Mutating a nanobody against a Schleiferiaceae acylphosphatase

Target, acylphosphatase from Schleiferiaceae: MFKCIKAKVYGKVQGVYFRQYTLLKARELNLVGYVRNEPDGTVLTYAQGFDDQLQEFIKFLHEGSPASHVERVEWEYVPLHFFQNFQVIR

Starting nanobody, numbered sequentially along the chain: EVQLVESGGGLVQPGGSLRLSCAASGGTGRIVYMGWFRQAPGKEREFVAAIRWSDGSTAYADSVKGRFTISADNSKNTAYLQMNSLKPEDTAVYYCAKLGSSGRIDWGQGTLVTVSS

In silico complex, binder last:
């Protein structure tokens, strides 16, 4: 199955290299999309690709970066988008 | 530079069949997956099918499952889309897409498929 997810990550997830680890994981899993910090202190990410790799990506979001502390991940399937790659954005 | 050479479109009657081809050339990375999206007039481009190069895993949009089959010839860097039992709602421009190991998606120029009596 080829899908797109939108995920919002709660916890100590900003200022801890979360976005950089997310980029590396997305590239490892051959996903396109983006990740950014949100003004409310959360991390927002969109990821698109084969669903088995998306499930591994969601597992990563629950683990986070080494310096992070993930409290909760809210995610859902969303319509497919046209992404050219995976990006960290502001 | 990656080039995606598409072929196989055209005009066909409802219930008919077409086979699309997409050959990838250029670039330096391995193919991760190839697939097709389509865009009908006035609509957003939508996913049709994809095949993962490493293990041959396939994915299909619900609207084409059972009618379309995607396959690959790894030696020719080519994907094929066999489209059977075509319906007027399959009328669209079909765009080949390739994800390479660079992590970038490349798009073909598009191939028109028209299903009409």
């Amino acid at each position: 199955m080829f899908k797109c997810i939108k995920a919002k990550v709660y916890g100590k997830v900003q200022g801890v290299y979360f976005r950089q680890y997310t980029l590396l994981k997305a590239r490892e899993l051959n996903l396109v999309g983006y990740v950014r910090n949100e003004p409310d202190g959360t991390v927002l990410t969109y990821a698109q690709g084969f669903d088995d790799q998306l499930q591994e990506f969601i597992k990563f979001l629950h683990e986070g970066s080494p310096a992070s502390h993930v409290e909760r991940v809210e995610w859902e399937y969303v319509p497919l988008h046209f992404f050219q790659n995976f990006q960290v954005i502001r | 530079e990656v080039q995606l050479v598409e072929s196989g479109g055209g005009l066909v009657q409802p219930g008919g069949s077409l086979r699309l081809s997409c050959a990838a050339s250029g670039g330096t990375g391995r193919i991760v997956y190839m697939g097709w999206f389509r865009q009908a007039p006035g609509k957003e481009r939508e996913f049709v099918a994809a095949i993962r190069w490493s293990d041959g895993s396939t994915a299909y949009a619900d609207s084409v499952k059972g009618r379309f089959t995607i396959s690959a010839d790894n030696s020719k860097n080519t994907a094929y889309l066999q489209m059977n039992s075509l319906k007027p709602e399959d009328t669209a421009v079909y765009y080949c897409a390739k994800l390479g190991s660079s992590g970038r998606i490349d798009w073909g120029q598009g191939t028109l498929v028209t299903v009409s009596s």

All structures and outcomes here are unverified predictions, computed rather than measured.

1. R52T/T58P changed two CDR2 residues. Arg52 had rested on target Phe50 and formed a salt bridge with target Asp52, while Thr58 only grazed target Met1 and Phe50. Predicted engagement fell sharply, with no reliable placement of the nanobody. Threonine has neither arginine's reach nor its charge, and proline may also have distorted the backbone.

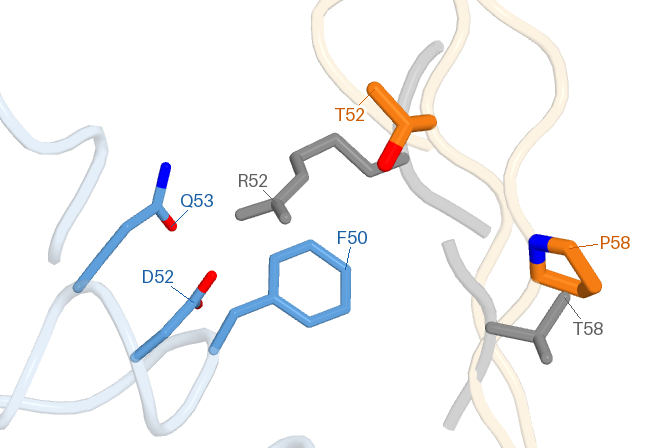
R52T/T58P beside target Phe50, Asp52 and Gln53, with old side chains gray, new ones orange and target residues blue. Here and below, any dashes link polar atoms that lie close in one sampled model; the text follows the consensus of the predictions, so the two can differ.

2. Y33Q/A59R replaced CDR1 Tyr33, which lay against the target's strand residues Phe2 and Phe50, and CDR2 Ala59, which touched target Met1 and Phe2. Binding was predicted to weaken greatly, and the complex became uncertain. A long, charged arginine may not have fitted alanine's nonpolar site, though the lost ring at 33 could have contributed.

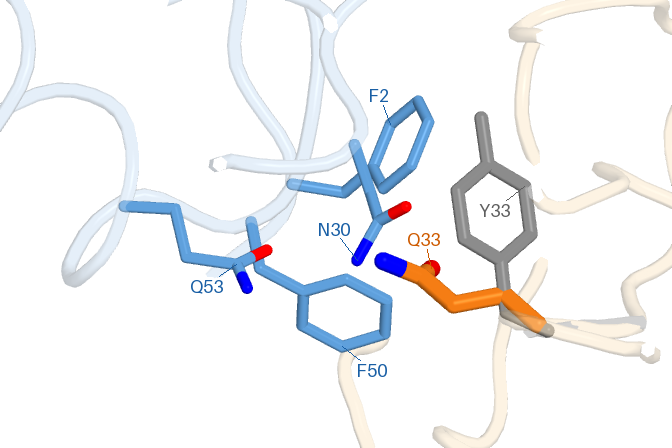
Y33Q, laid onto the earlier design's pose, near target Phe2, Asn30, Phe50 and Gln53.

3. T58Q/G103N altered the peripheral Thr58 and CDR3 Gly103, which skimmed target Val32 and Gln84 through Phe86. This variant was expected to bind more tightly than the starting design and became the incumbent. Asn103 leaned on the target's helical Arg27 and hydrogen-bonded to the backbone of its Leu31 and Phe86, whereas Gln58 merely brushed target Met1. An amide can both donate and accept hydrogen bonds, making Asn103 the likelier contributor, although it was not tested alone.

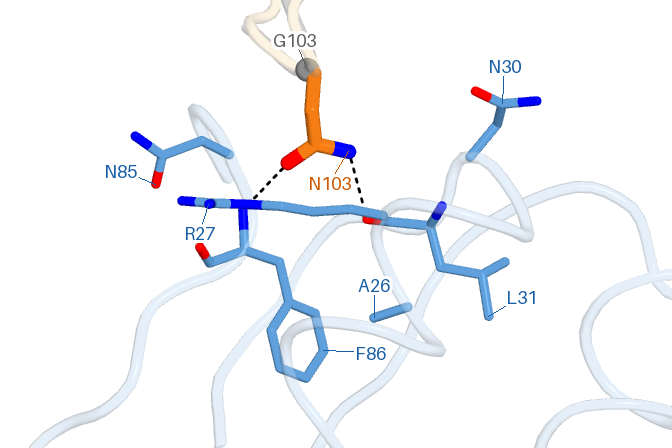
G103N among target Ala26, Arg27, Asn30, Leu31, Asn85 and Phe86.

4. A50R/I51L changed neighboring CDR2 residues, both in faint contact with target Phe50, with Ala50 also near target Phe2. In silico, the pair looked like a major downgrade and yielded no trustworthy complex. Arginine probably brought too much bulk and an unpaired charge to the two aromatic rings.

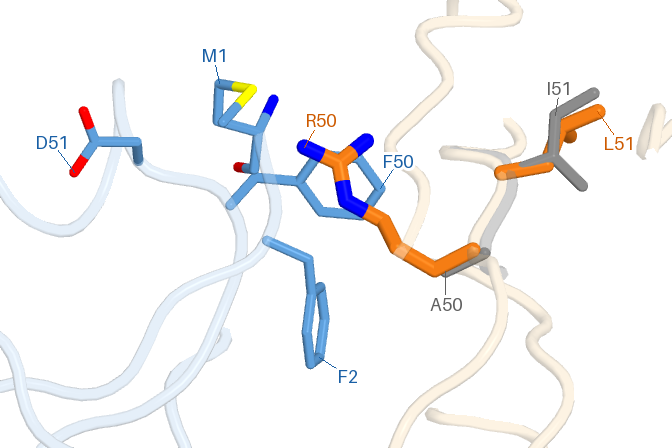
A50R/I51L, laid onto the earlier design's pose, near target Met1, Phe2, Phe50 and Asp51.

5. Y33S/L99F exchanged Tyr33, on the target's two phenylalanines, and CDR3 Leu99, which sat against the target's loop residue Asn30. The mutations badly hurt predicted binding, leaving the docking unresolved. Serine may have left the rings uncovered, or the rigid Phe99 may have fitted poorly where leucine had been.

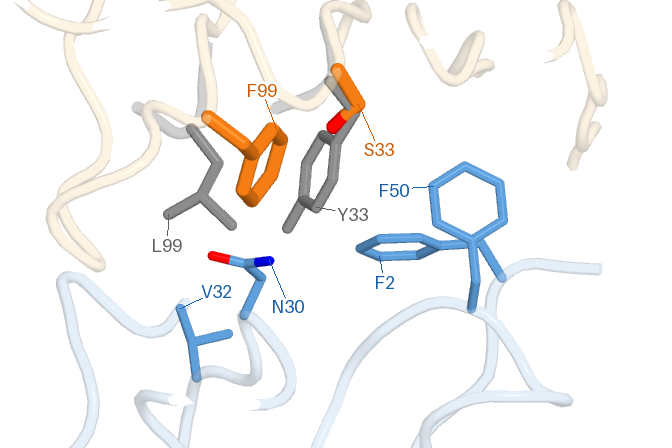
Y33S/L99F with target Phe2, Asn30, Val32 and Phe50.

6. R104G/I105R lay in CDR3. Arg104 hardly reached target Gln84 and Asn85, but Ile105 contacted target Val32 and Gln84 and shared a backbone hydrogen bond with the latter. Modelled engagement waned steeply. That bond survived and framework Trp107 gained one to target Gln84, but Arg105 gave up the side-chain packing and Asn103 lost both bonds to the target backbone. A more flexible Gly104, or a charge at a nonpolar site, may have unsettled the loop.

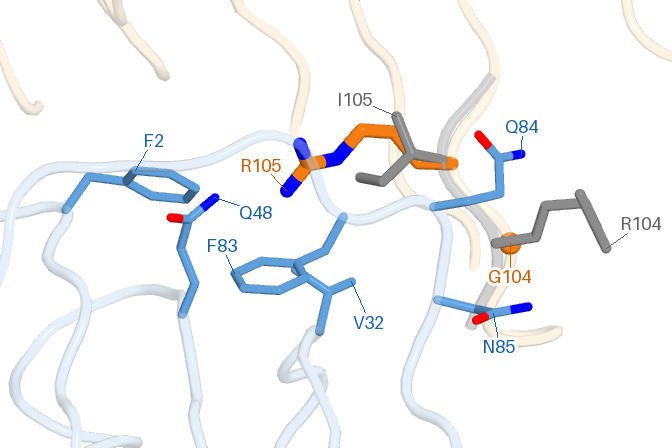
R104G/I105R near target Phe2, Val32, Gln48, Phe83, Gln84 and Asn85.

7. S57K/I105V lengthened CDR2 Ser57, which just reached target Phe50, and shortened Ile105, which touched target Val32 and Gln84. With these introduced, binding was predicted to improve, and the variant became the incumbent. Lys57 lay against target Phe50, plausibly through its hydrocarbon stem, while Val105 kept its packing and backbone pairing with target Gln84. Arg52 also gained a hydrogen bond to target Gln53, and Asn103 a contact with target Asn85. Either mutation could have driven the gain.

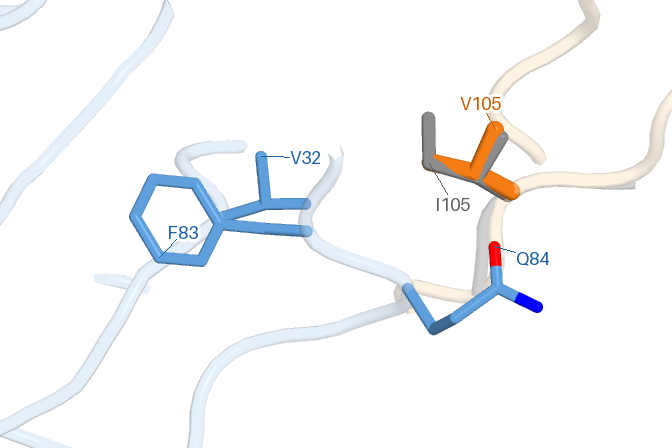
I105V beside target Val32, Phe83 and Gln84.

8. L99I/V105A reshaped Leu99, on target Asn30, and trimmed Val105, on target Gln84. This variant seemed likely to bind far less tightly than the incumbent. Ala105 retained its contacts, but Ile99 left target Asn30 and only grazed target Val32. Asn103 lost its contact with target Asn85 and its bond to target Phe86, suggesting that earlier branching at 99 or less bulk at 105 had disturbed CDR3.

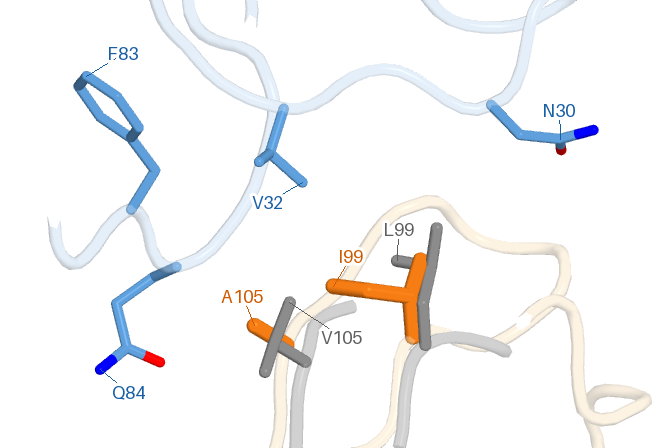
L99I/V105A with target Asn30, Val32, Phe83 and Gln84.

9. R52N/A59Q replaced Arg52, which engaged target Phe50, Asp52 and Gln53, and Ala59, beside target Met1 and Phe2. Computation marked it as a severe downgrade. Asn52 made no lasting contact, and although Gln59 hydrogen-bonded to the backbone of target Phe2, the pose shifted. Binder Val32 moved from target Asn30 to target Phe50, and binder Phe47 and Lys57 lost packing. One new hydrogen bond apparently could not offset the missing salt bridge and the displacement.

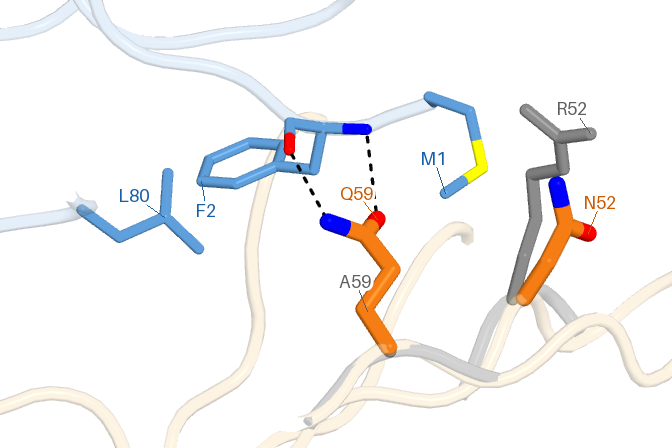
R52N/A59Q, with the old binder laid onto the new pose, near target Met1, Phe2 and Leu80.

10. T28S/S102N changed a CDR1 and a CDR3 residue, neither in steady contact with the target. The pair neither helped nor hurt predicted binding, and the incumbent stayed. The replacements also made no lasting contact, so these modest polar swaps probably had little to act on.

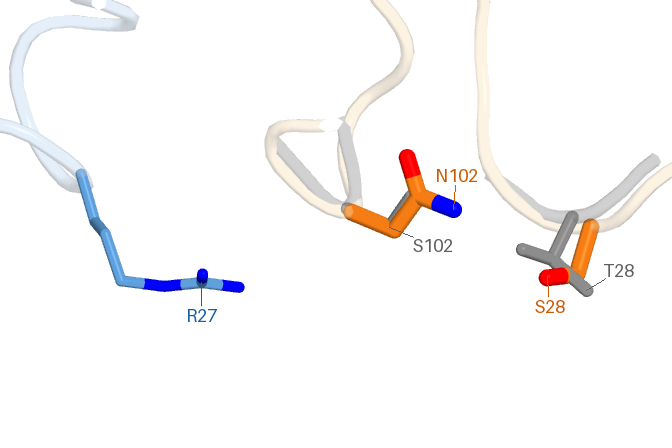
T28S/S102N shown with target Arg27.

11. K57N/A59V altered Lys57, on target Phe50, and Ala59, on target Met1 and Phe2. Predicted engagement declined. Asn57 still touched target Phe50 and Val59 now reached it too, but Arg52 lost its hydrogen bond to target Gln53. The shorter side chain at 57 or the bulkier one at 59 may have nudged CDR2, costing more than the added contact returned.

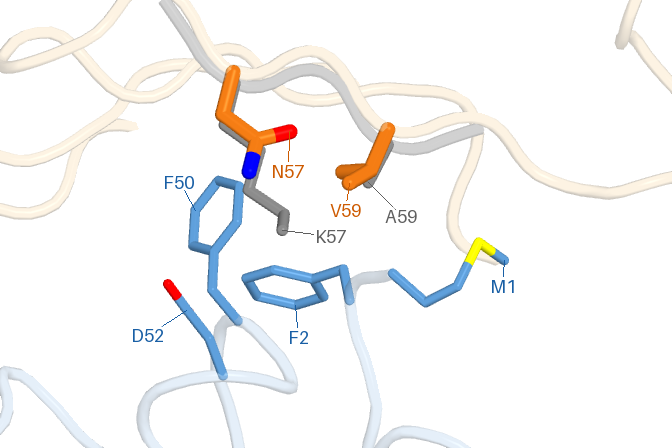
K57N/A59V beside target Met1, Phe2, Phe50 and Asp52.

12. Y33N/V105Y removed the ring lying on target Phe2 and Phe50 and put one in place of the valine against target Gln84. Binding was expected to stay about the same, so neither mutation was kept. Asn33 held only target Phe50, while binder Ala50 closed onto target Phe2. Tyr105 kept the backbone pairing and added target Val32, but Asn103 lost target Asn85. Gains and losses may have cancelled; evidently, position 33 did not strictly need a ring.

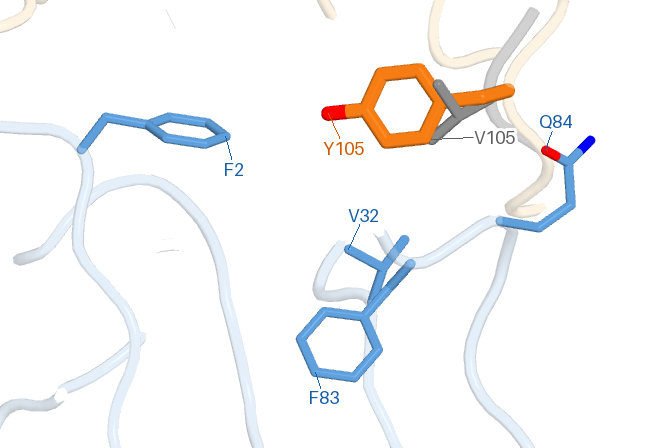
V105Y near target Phe2, Val32, Phe83 and Gln84.

13. V32T/L99P replaced the binder's Val32 in CDR1 and Leu99 in CDR3, both resting on target Asn30. The variant was predicted to bind much less tightly than the incumbent and found no convincing position. Threonine roughly preserves valine's shape, so proline, which restricts the backbone and lacks leucine's reach, was the stronger suspect.

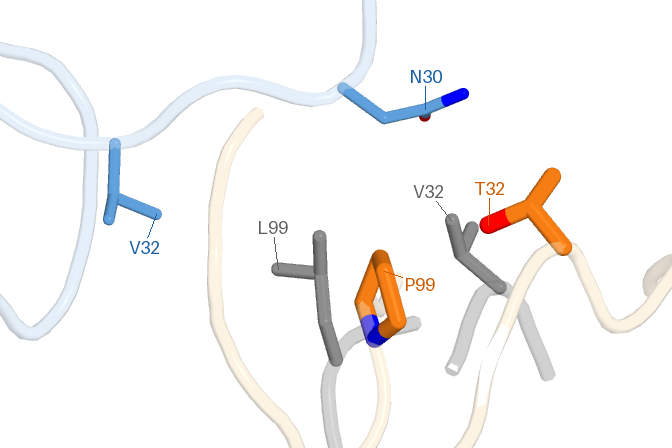
V32T/L99P with target Asn30 and Val32.

14. Y33R/R52G changed Tyr33, over target Phe2 and Phe50, and Arg52, the partner of target Asp52 and Gln53. In silico, this was a large step down, with no dependable binding geometry. Glycine could supply none of Arg52's side-chain interactions, and every replacement at 52 had accompanied a steep loss. The pairing left the effect of Arg33 itself unknown.

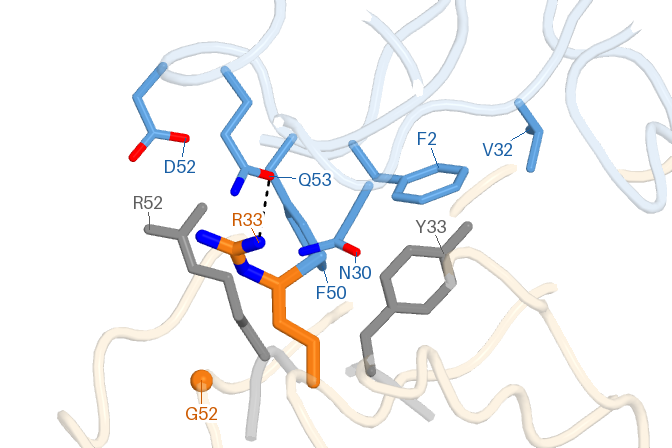
Y33R/R52G among target Phe2, Asn30, Val32, Phe50, Asp52 and Gln53.

15. Y33F/I51L removed the hydroxyl of Tyr33, on target Phe2 and Phe50, and moved the branch of Ile51, at the fringe of target Phe50. The pair hurt predicted binding. Both positions kept their contacts, and Arg52 even added packing against target Gln53, so the contacts did not explain the loss.

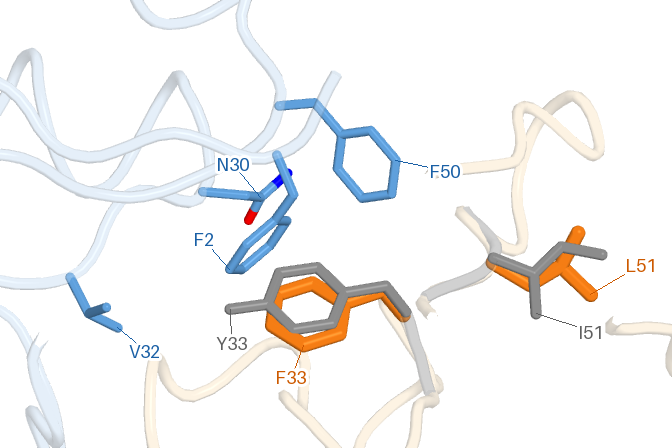
Y33F/I51L near target Phe2, Asn30, Val32 and Phe50.

16. A50Y/R104S enlarged Ala50, lightly touching target Phe2 and Phe50, and shortened Arg104, at the edge of target Gln84. Modelled engagement weakened. Tyr50 nevertheless pressed against both rings, and Ser104 hydrogen-bonded to target Gln84. These added contacts offered no explanation, though crowding at 50 would also fit the earlier arginine result.

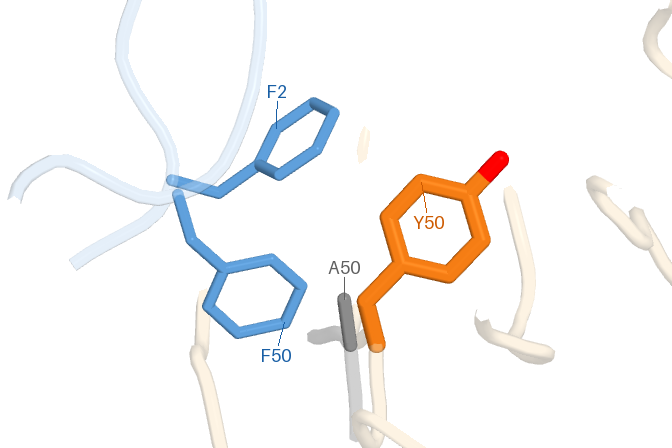
A50Y beside target Phe2 and Phe50.

17. Y33R/G100S replaced Tyr33, on target Phe2 and Phe50, and CDR3 Gly100, which had no steady target contact. Binding was predicted to strengthen, and the variant became the incumbent. Arg33 kept both rings and added a hydrogen bond to the backbone of target Asn30, while binder Ala50 settled against target Phe2 and Arg52 against target Gln53. Arginine's long stem and flat, charged tip can lie on aromatic rings while reaching a carbonyl. Ser100 made no lasting contact but may have steadied CDR3. The contrast with variant 14 suggested that the trouble there had been losing Arg52.

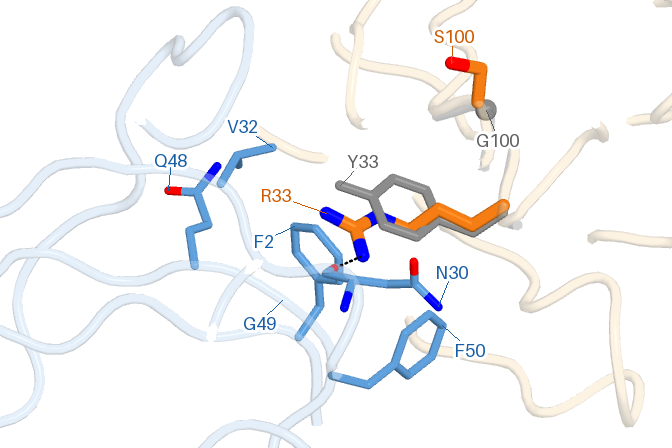
Y33R/G100S with target Phe2, Asn30, Val32, Gln48, Gly49 and Phe50.

The best design overall carried Y33R/S57K/T58Q/G100S/G103N/I105V. It was predicted to bind far better than the starting nanobody, with a confidently modelled interface.

Final sequence: EVQLVESGGGLVQPGGSLRLSCAASGGTGRIVRMGWFRQAPGKEREFVAAIRWSDGKQAYADSVKGRFTISADNSKNTAYLQMNSLKPEDTAVYYCAKLSSSNRVDWGQGTLVTVSS

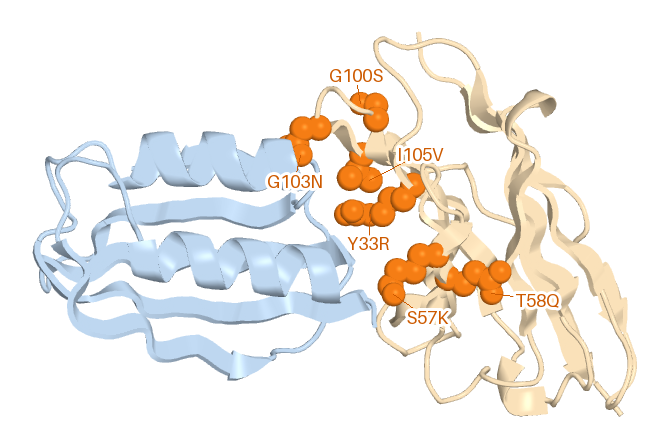
The final complex, with the target pale blue, the binder pale orange and side chains that differ from the start as orange spheres.

For this target, the predictions favored covering its Phe2 and Phe50 with a mix of long and small side chains: binder Arg33 and Lys57 for reach, Ala50 and Ala59 for a close fit. They consistently favored binder Arg52, whose length and positive charge suited target Asp52 and Gln53. Target Asn30 was met by the aliphatic binder residues Val32 and Leu99, and its backbone by Arg33.

In CDR3, the predictions favored an amide at 103 to bond with the backbone of target Leu31 and Phe86. At 105 they favored an uncharged side chain such as valine, with backbone pairing to target Gln84. The nanobody's framework completed the interface, with Phe37, Arg45 and Trp107 against target Phe82, and Phe47 against target Phe2 and Leu80.

The predictions argued against replacing binder Arg52 or Leu99 and against enlarging Ala50 or Ala59. More tentatively, they disfavored leucine at 51, a shortened 104, and arginine or alanine at 105. Because mutations always came in pairs, each preference remained an inference, and extra contacts alone did not ensure better predicted binding.